# Mutating a nanobody against a Clostridium DUF4879 protein

The starting design is a nanobody (VHH) that rests its CDR2 and CDR3 loops against several strands and an adjoining loop of a DUF4879 domain-containing protein from Clostridium. All structures and binding effects described here are computed, not measured.

Target sequence: MKNLAKVFSALALALGMFFITPTTQAQAVITAPALSYFEIGGMSEQPDEGYQMFQDNKVETDGTIYVKVQQMGYGNTSIKVNGASRNFQETNREAITEISPKQGRIVVGWNITYKIDNLPKGINNIEFMCIGTSSSRVMRDTAIILKL

Starting nanobody: QVQLQESGGGLVQPGGSLRLSCAASGFTVSSWIMGWFRQAPGKEREFVAASSASLFVTNYADSVKGRFTISTDNAKNTVYLQMNSLNSGDTAVYYCAALQGSLRGTINAGGYAYWGQGTQVTVSS

Predicted complex (target, then binder):
């Protein structure tokens, strides 16, 4: 007798919970990758070039800084500056895709660029928080930006 | 199955240039973080440069900023290190390495899963 938890997809289908045959257009939970990765990747003072890898170092700017994050899986991101919610423009959003044997090319994540402007002078703690849309997973990443 | 093969090392005079190549097989370089490290005799292996081609982000050690450039040719599945304005402090064995994971580990050699055999660079007058 096979344990349903040990034979993951095959015996889960015997439960009759309709996980066994996800229909194409309405199967976002099964076909939408869960949030599994969220990090600040790099920063630049230019919108489309010169991105330096972020290494948890203090970053200095005298104006606008563009922050690129990488997100694997589906989620919604909010941003806080010094504990207060702020809205920043997404200036770019590039899909990351892969080939699924059963579904063809699917979106598995994004490279997202945020325009970070109007920071108060001095040290700023910037927190990105991503909440998974198909799970309760919460992922955070932070940076210290010194606005000159 | 994964292999990294460095080439392009040699003897060069101070102020000269070299381009190192790292040919990869068994994976696609644009899907990984690719790094260059170097080790001089009697010293620890040290970080030189890293890139993520998918994010278009780079990192350089302070000692090489402005002189070295990391780049990728996806058609050849190859990573390059262009080294300009070489000085005697650049003499070392240079290693190519590959990392799958967090960008925060890119300066630490221990985070890299795959390594090439190294290529010797000697800067001597």
């Amino acid at each position: 007798m096979k344990n349903l938890a040990k034979v993951f997809s095959a015996l889960a289908l015997a439960l009759g919970m309709f996980f066994i045959t996800p229909t194409t257009q309405a199967q976002a939970v099964i076909t939408a990758p869960a949030l599994s990765y969220f990090e600040i990747g790099g920063m630049s003072e230019q919108p489309d070039e010169g991105y330096q890898m972020f290494q948890d170092n203090k970053v200095e700017t005298d104006g606008t800084i563009y922050v690129k994050v990488q997100q694997m899986g589906y989620g919604n991101t909010s941003i806080k500056v010094n504990g207060a919610s702020r809205n920043f423009q997404e200036t770019n959003r590039e899909a990351i895709t892969e080939i699924s044997p059963k579904q063809g090319r699917i979106v598995v994540g994004w490279n997202i660029t945020y325009k970070i402007d109007n920071l108060p002078k001095g040290i700023n703690n910037i927190e990105f928080m991503c909440i998974g849309t198909s799970s309760s997973r919460v992922m955070r990443d932070t940076a210290i930006i010194l606005k000159l | 199955q994964v292999q990294l093969q460095e080439s392009g090392g040699g003897l060069v005079q101070p102020g000269g240039s070299l381009r190192l190549s790292c040919a990869a097989s068994g994976f696609t370089v644009s899907s990984w973080i690719m790094g260059w490290f170097r080790q001089a005799p009697g010293k620890e292996r040290e970080f030189v440069a890293a890139s993520s081609a998918s994010l278009f982000v780079t990192n350089y050690a302070d000692s090489v900023k402005g002189r070295f450039t990391i780049s990728t040719d996806n058609a050849k599945n190859t990573v390059y290190l262009q080294m300009n304005s070489l000085n005697s402090g650049d003499t070392a064995v240079y290693y190519c390495a590959a990392l799958q994971g967090s960008l925060r580990g890119t300066i630490n050699a221990g985070g890299y899963a795959y390594w090439g055999q190294g290529t010797q660079v000697t800067v001597s007058s």

Residues are numbered sequentially along each chain, not by an antibody scheme. In CDR2, the S54 backbone hydrogen-bonds to target N111, and L55 lies against target K68, Q70 and N111. Binder A50, V57 and N59 gather around target M53, while binder T58 pairs backbone to backbone with target Y51 and M53. In CDR3, S102, L103 and T106 form hydrogen bonds with target E39 or Q55, and R104 reaches the target's acidic D56 and D141.

Each variant is built on the current lead, initially this design, and compared with it. All mutations are in the nanobody.

## 1. A50Y and S102L

A50 rests against target M53, and S102 hydrogen-bonds to target E39. With both enlarged, computed binding goes down sharply. No reliable placement emerges for the variant. Tyrosine may crowd its surroundings, and leucine lacks serine's hydroxyl, but the pair does not separate these effects.

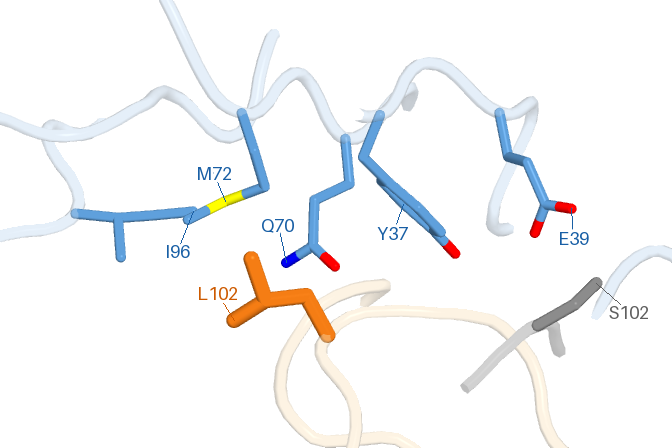
S102L superposed on the earlier pose near target Y37, E39 and Q70, with the old side chain gray, the new one orange and target residues blue. These views use one predicted model apiece and draw its polar contacts as dashes; the discussion ignores those that don't recur across predictions.

## 2. L55Y and I107V

L55 contacts target K68, Q70 and N111, whereas I107 only grazes target Q55. Predicted affinity is much lower. The nanobody shifts, and Y55 keeps the backbone hydrogen bond to target K68 but loses the packing against it. An aromatic ring may fit poorly here, although I107V could contribute.

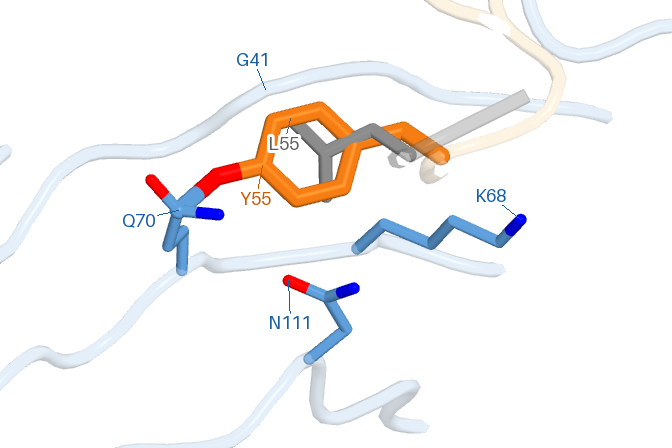
L55Y beside target G41, K68, Q70 and N111.

## 3. F56M

F56, in CDR2, makes only glancing contact with target Y51 and K68. Methionine is predicted to be beneficial, and this variant becomes the current lead. M56 touches the same residues just as lightly, so the contacts do not explain the gain.

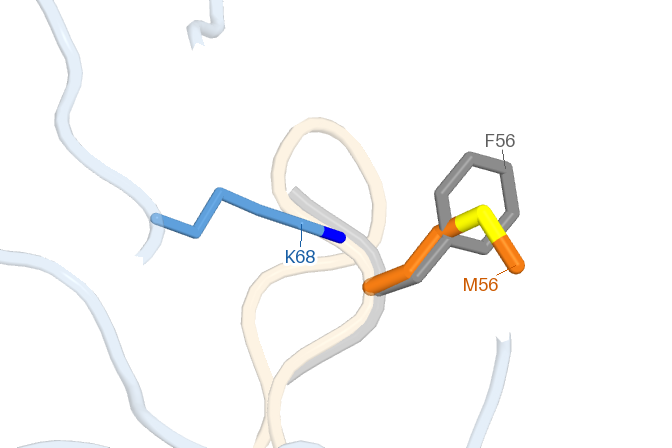
F56M beside target K68.

## 4. L55T and R104K

L55 sits against the target's strands. R104 forms salt bridges with target D56 and D141 and hydrogen-bonds to the backbone of target I40 and F54. Shortening both side chains sends computed binding far down. The binding mode becomes uncertain. Threonine offers less nonpolar surface and lysine fewer hydrogen-bond donors, and either loss could matter.

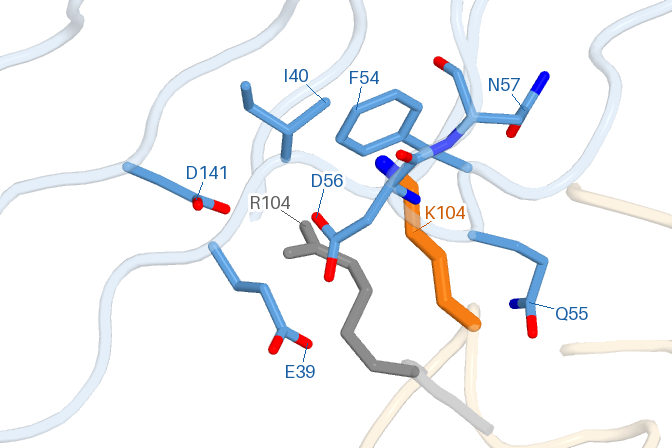
R104K superposed on the earlier pose near target E39, I40, D56 and D141.

## 5. S102G

The hydroxyl of S102 bonds to target E39. Removing the side chain is predicted to be strongly deleterious. The model no longer settles on a convincing complex. This single mutation suggests that the hydroxyl matters, though glycine may also make CDR3 too flexible.

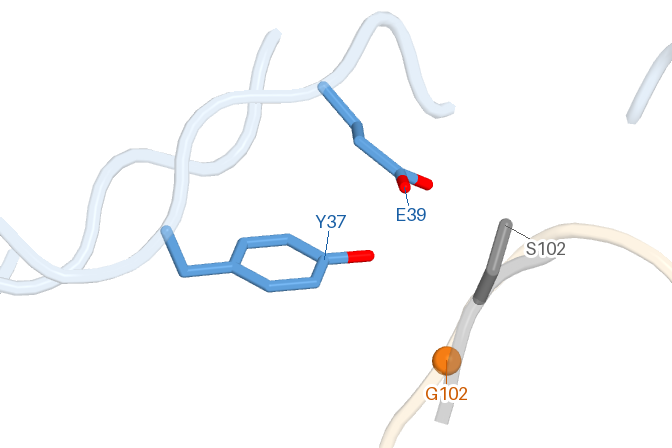
S102G beside target Y37 and E39.

## 6. T58N and L103P

T58 pairs with the backbone of target Y51 and M53. L103 contacts target G41 and M53, and its backbone bonds to target E39 and Q55. Predicted affinity is lower for this variant. N58 preserves the pairing, but P103 loses target G41 and E39, and binder R104 stops packing against target E39. Proline has no amide hydrogen to donate, which plausibly explains the missing bond, though T58N may share the cost.

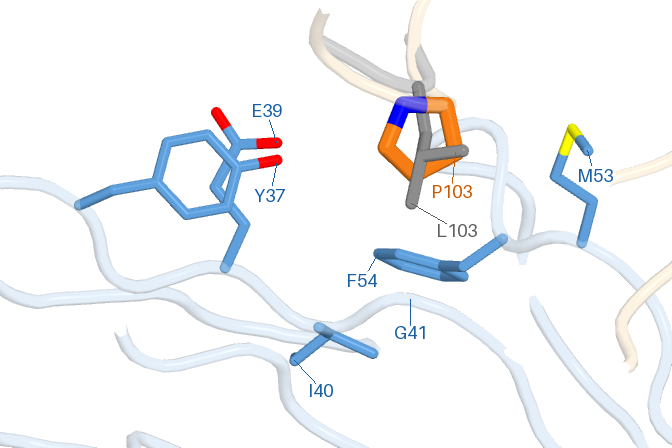
L103P among target E39, I40, G41 and M53.

## 7. M56K and I107S

Both residues are peripheral, with M56 brushing target Y51 and K68, and I107 brushing target Q55. Computed binding goes up, and both mutations pass into the current lead. K56 forms a salt bridge with target E94, while S107 remains marginal. Binder L55 gains contact with target G41, and binder R104 loses its packing against target E39. The new charge pair is the likeliest source of the gain, but it is not tested apart from I107S.

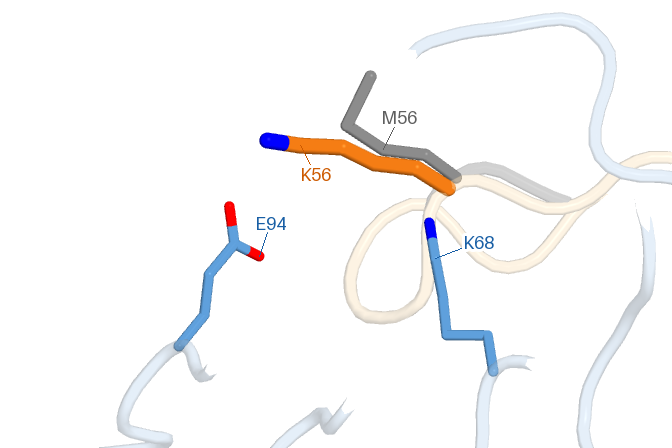
M56K beside target K68 and E94.

## 8. L55N and V57L

L55 now touches target G41, K68, Q70 and N111, and V57 lies against target Y51 and M53. The pair is predicted to be highly deleterious. The nanobody shifts, neither new residue holds a lasting contact, and binder L103 loses target E39, G41 and M53. Added polarity at 55 or added bulk at 57 may unseat CDR2 and pull CDR3 along.

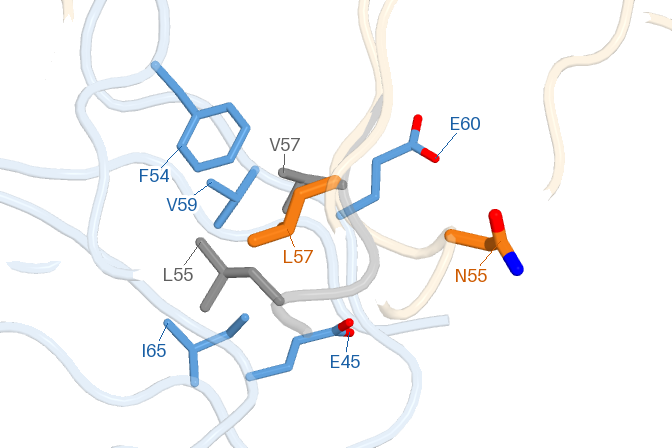
L55N and V57L near target E45, F54, V59, E60 and I65, with the earlier binder superposed on the variant's pose.

## 9. T58N and T106R

T58 provides backbone pairing, while T106 rests on target M53 and bonds to target Q55 through both backbone and side chain. Predicted affinity is far lower. N58 again keeps the pairing. R106 still touches target M53 but trades the Q55 bonds for one to the target F54 backbone, and binder L103 loses target G41, M53 and Q55. The long arginine may displace its CDR3 neighbor, although its effect is not isolated.

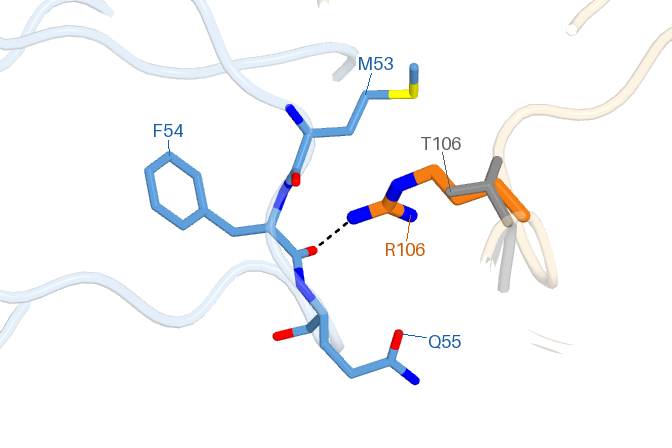
T106R near target M53, F54 and Q55, with the earlier binder superposed on the variant's pose.

## 10. V57N and T106L

V57 and T106 both touch target M53, with V57 also meeting target Y51 and T106 bonding to target Q55. Computed binding goes down steeply. The nanobody adopts a different pose, in which N57 bonds to the target Y51 backbone and L106 finds no stable partner. Losing nonpolar packing at 57, the hydroxyl at 106, or both probably undermines the original arrangement.

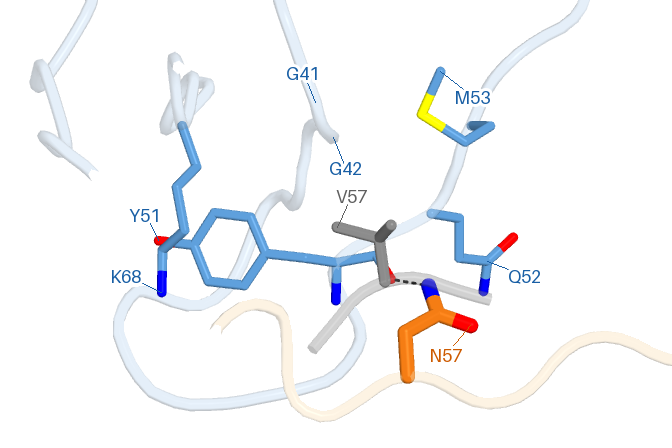
V57N among target G41, Y51, Q52 and M53.

## 11. A50F

In the current lead, A50 only skims target M53. With phenylalanine there, predicted affinity is much lower. No dependable complex is obtained, as with the tyrosine-bearing variant 1. Alanine may occupy a space too tight for a ring, so light contact need not mean room to grow.

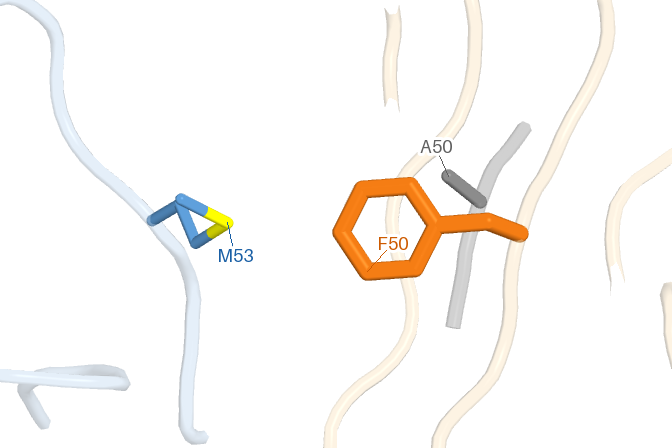
A50F beside target M53.

## 12. L55I and V57S

L55 lies on the target's strands, and V57 on target loop residues Y51 and M53. Together these mutations are predicted to be strongly deleterious. Both new residues nevertheless keep their partners, and S57 adds a bond to the target G41 backbone. The losses appear in CDR3, where L103 releases target M53 and Q55 and R104 no longer lies against target Q55. Small shape changes in CDR2 seem to spread across the interface.

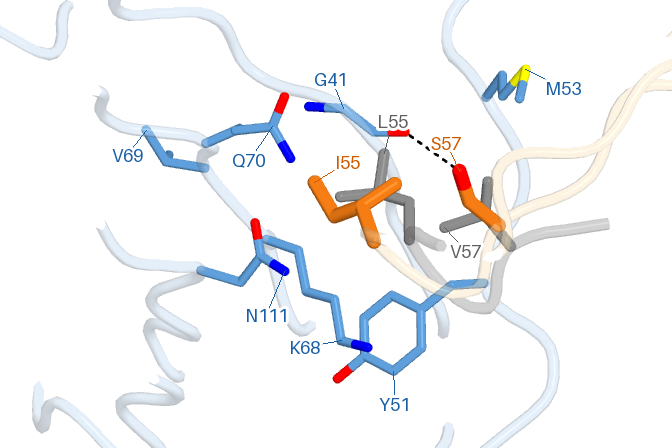
L55I and V57S among target G41, Y51, M53, K68, Q70 and N111.

## 13. A50P

A50 sits at the start of CDR2, just within reach of target M53. Proline drives computed binding far down. The variant cannot be placed with confidence. Proline may distort the strand leading into the loop, which, with the aromatic variants, suggests a need for both small size and an ordinary backbone.

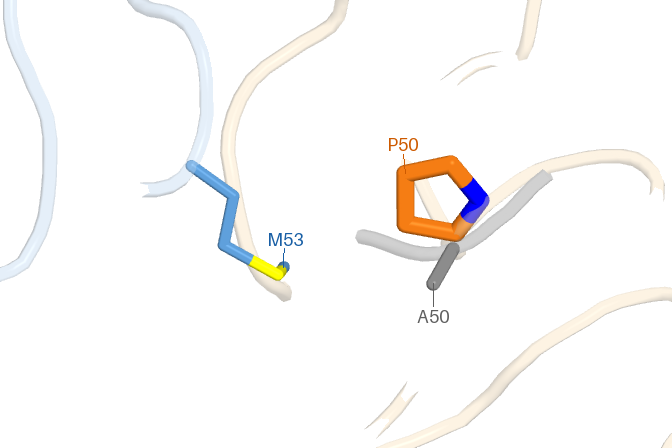
A50P superposed on the earlier pose beside target M53.

## 14. R104K

In the current lead, R104 forms salt bridges with target E39, D56 and D141, bonds to the target I40 backbone and lies along target F54, Q55 and D56. Predicted affinity is far lower with lysine. K104 retains only target I40 and D141. Binder L103 loses target M53, and both it and binder G105 lose their bonds to target Q55, which binder N59 now contacts. Charge alone appears insufficient, probably because arginine's broad guanidinium group can span acids that lysine's amine cannot reach together.

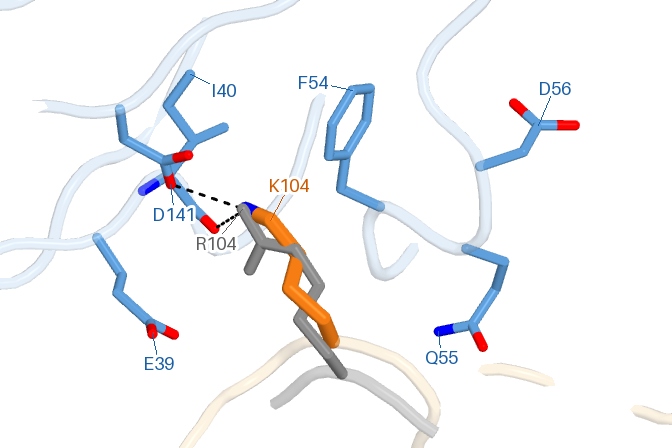
R104K among target E39, I40, D56 and D141.

## 15. T106S

T106 touches target M53 and hydrogen-bonds to target Q55. The mutation is predicted to be neutral, and the current lead keeps threonine. S106 preserves the packing and the side-chain bond, although backbone bonds from binder positions 105 and 106 to target Q55 disappear. A small hydroxyl-bearing residue seems to suffice, with or without the methyl group.

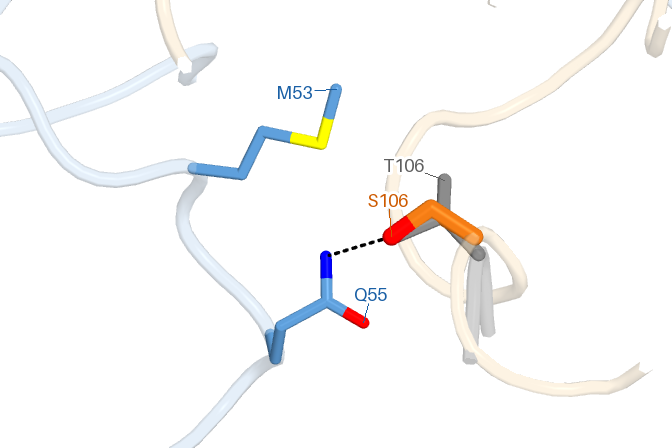
T106S beside target M53 and Q55.

## 16. L55D and T58S

L55 nestles among target G41, K68, Q70 and N111, and T58 pairs with the target loop's backbone. Computed binding goes down by a wide margin. No trustworthy pose is available to inspect. Burying aspartate in place of leucine is probably costly even beside target K68, though a role for T58S cannot be excluded.

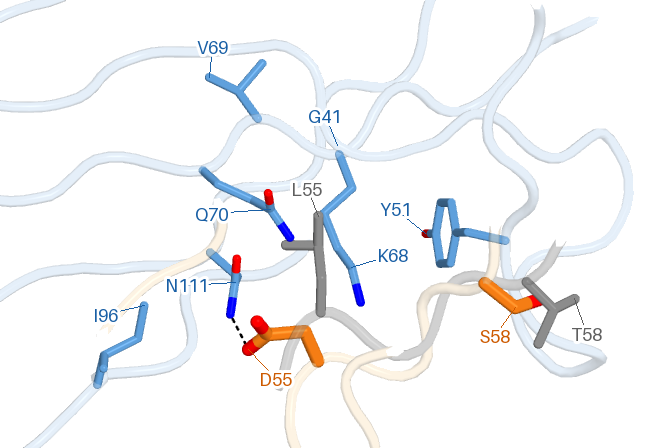
L55D and T58S among target G41, Y51, K68, Q70 and N111.

## 17. T58F and R104Y

T58 bonds to the backbone of target Y51 and M53, and R104 engages target E39, D56 and D141. Aromatic residues at both positions leave predicted affinity much lower. The complex is poorly defined. Tyrosine cannot replace the salt bridges, and phenylalanine may add a separate steric penalty.

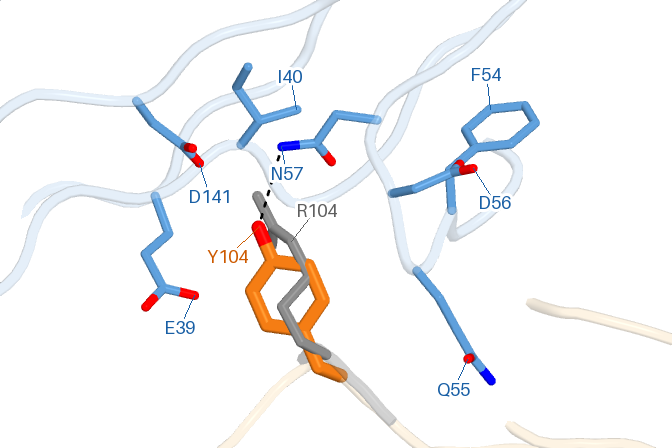
R104Y among target E39, F54, D56 and D141.

## 18. L103R and R104K

L103 contacts target G41 and M53 and bonds to target E39 and Q55, while R104 spans the target's acidic cluster. The combination is predicted to be severely deleterious. R103 gains hydrogen bonds to target Y37 and Q70 but leaves target M53 and Q55, and K104 holds only target D141. Binder S107 gains a bond to target Q55 as binder G105 loses one. The new bonds apparently fail to compensate, but since R104K alone is so costly, the effect of L103R remains unclear.

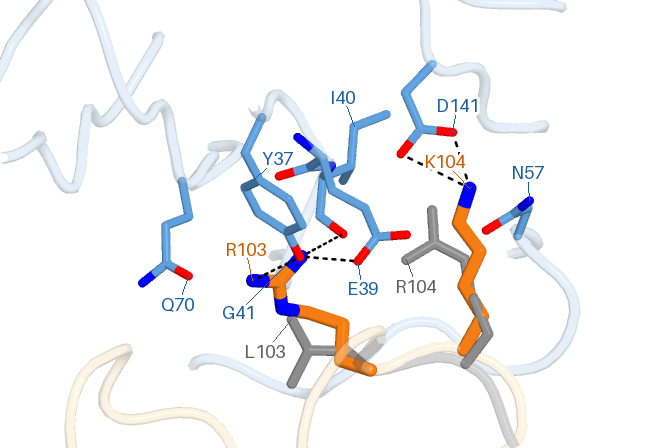
L103R and R104K among target Y37, E39, G41, Q70 and D141.

## What this target wants from a binder

The best design is variant 7, which differs from the start by F56K and I107S. Its predicted affinity is higher than the starting design's, and its interface is modelled with confidence.

Final nanobody: QVQLQESGGGLVQPGGSLRLSCAASGFTVSSWIMGWFRQAPGKEREFVAASSASLKVTNYADSVKGRFTISTDNAKNTVYLQMNSLNSGDTAVYYCAALQGSLRGTSNAGGYAYWGQGTQVTVSS

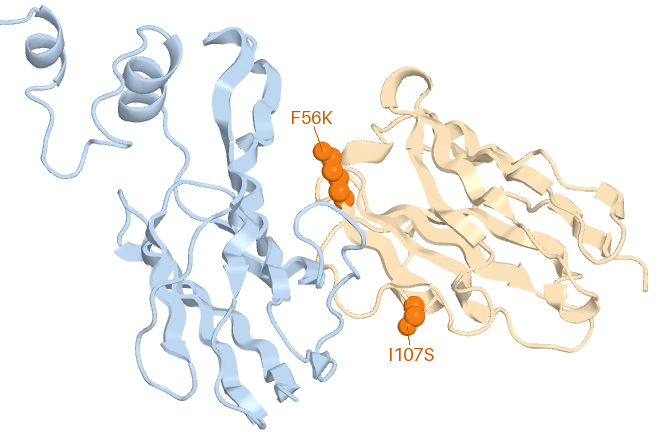
The whole final complex, with the target pale blue, the binder pale orange and the mutated side chains K56 and S107 as orange spheres.

In CDR3, the predictions favor arginine at 104 to span target E39, D56 and D141, serine at 102 to bond to target E39, and threonine or serine at 106 for target M53 and Q55. They also favor keeping alanine at binder position 50.

Paired mutations give less direct support for the nonpolar contacts: binder L55 on the target's strands, V57 on target Y51 and M53, and L103 on target G41 and M53. Binder T58 works through its backbone, and its side-chain preference is never isolated.

The predicted gains come from the rim, at position 56, where the final lysine reaches target E94, with a possible contribution from S107. The predictions argue against rings or proline at 50, removing the hydroxyl at 102 or 106, reshaping or polarizing the nonpolar contacts, and treating lysine as a substitute for R104.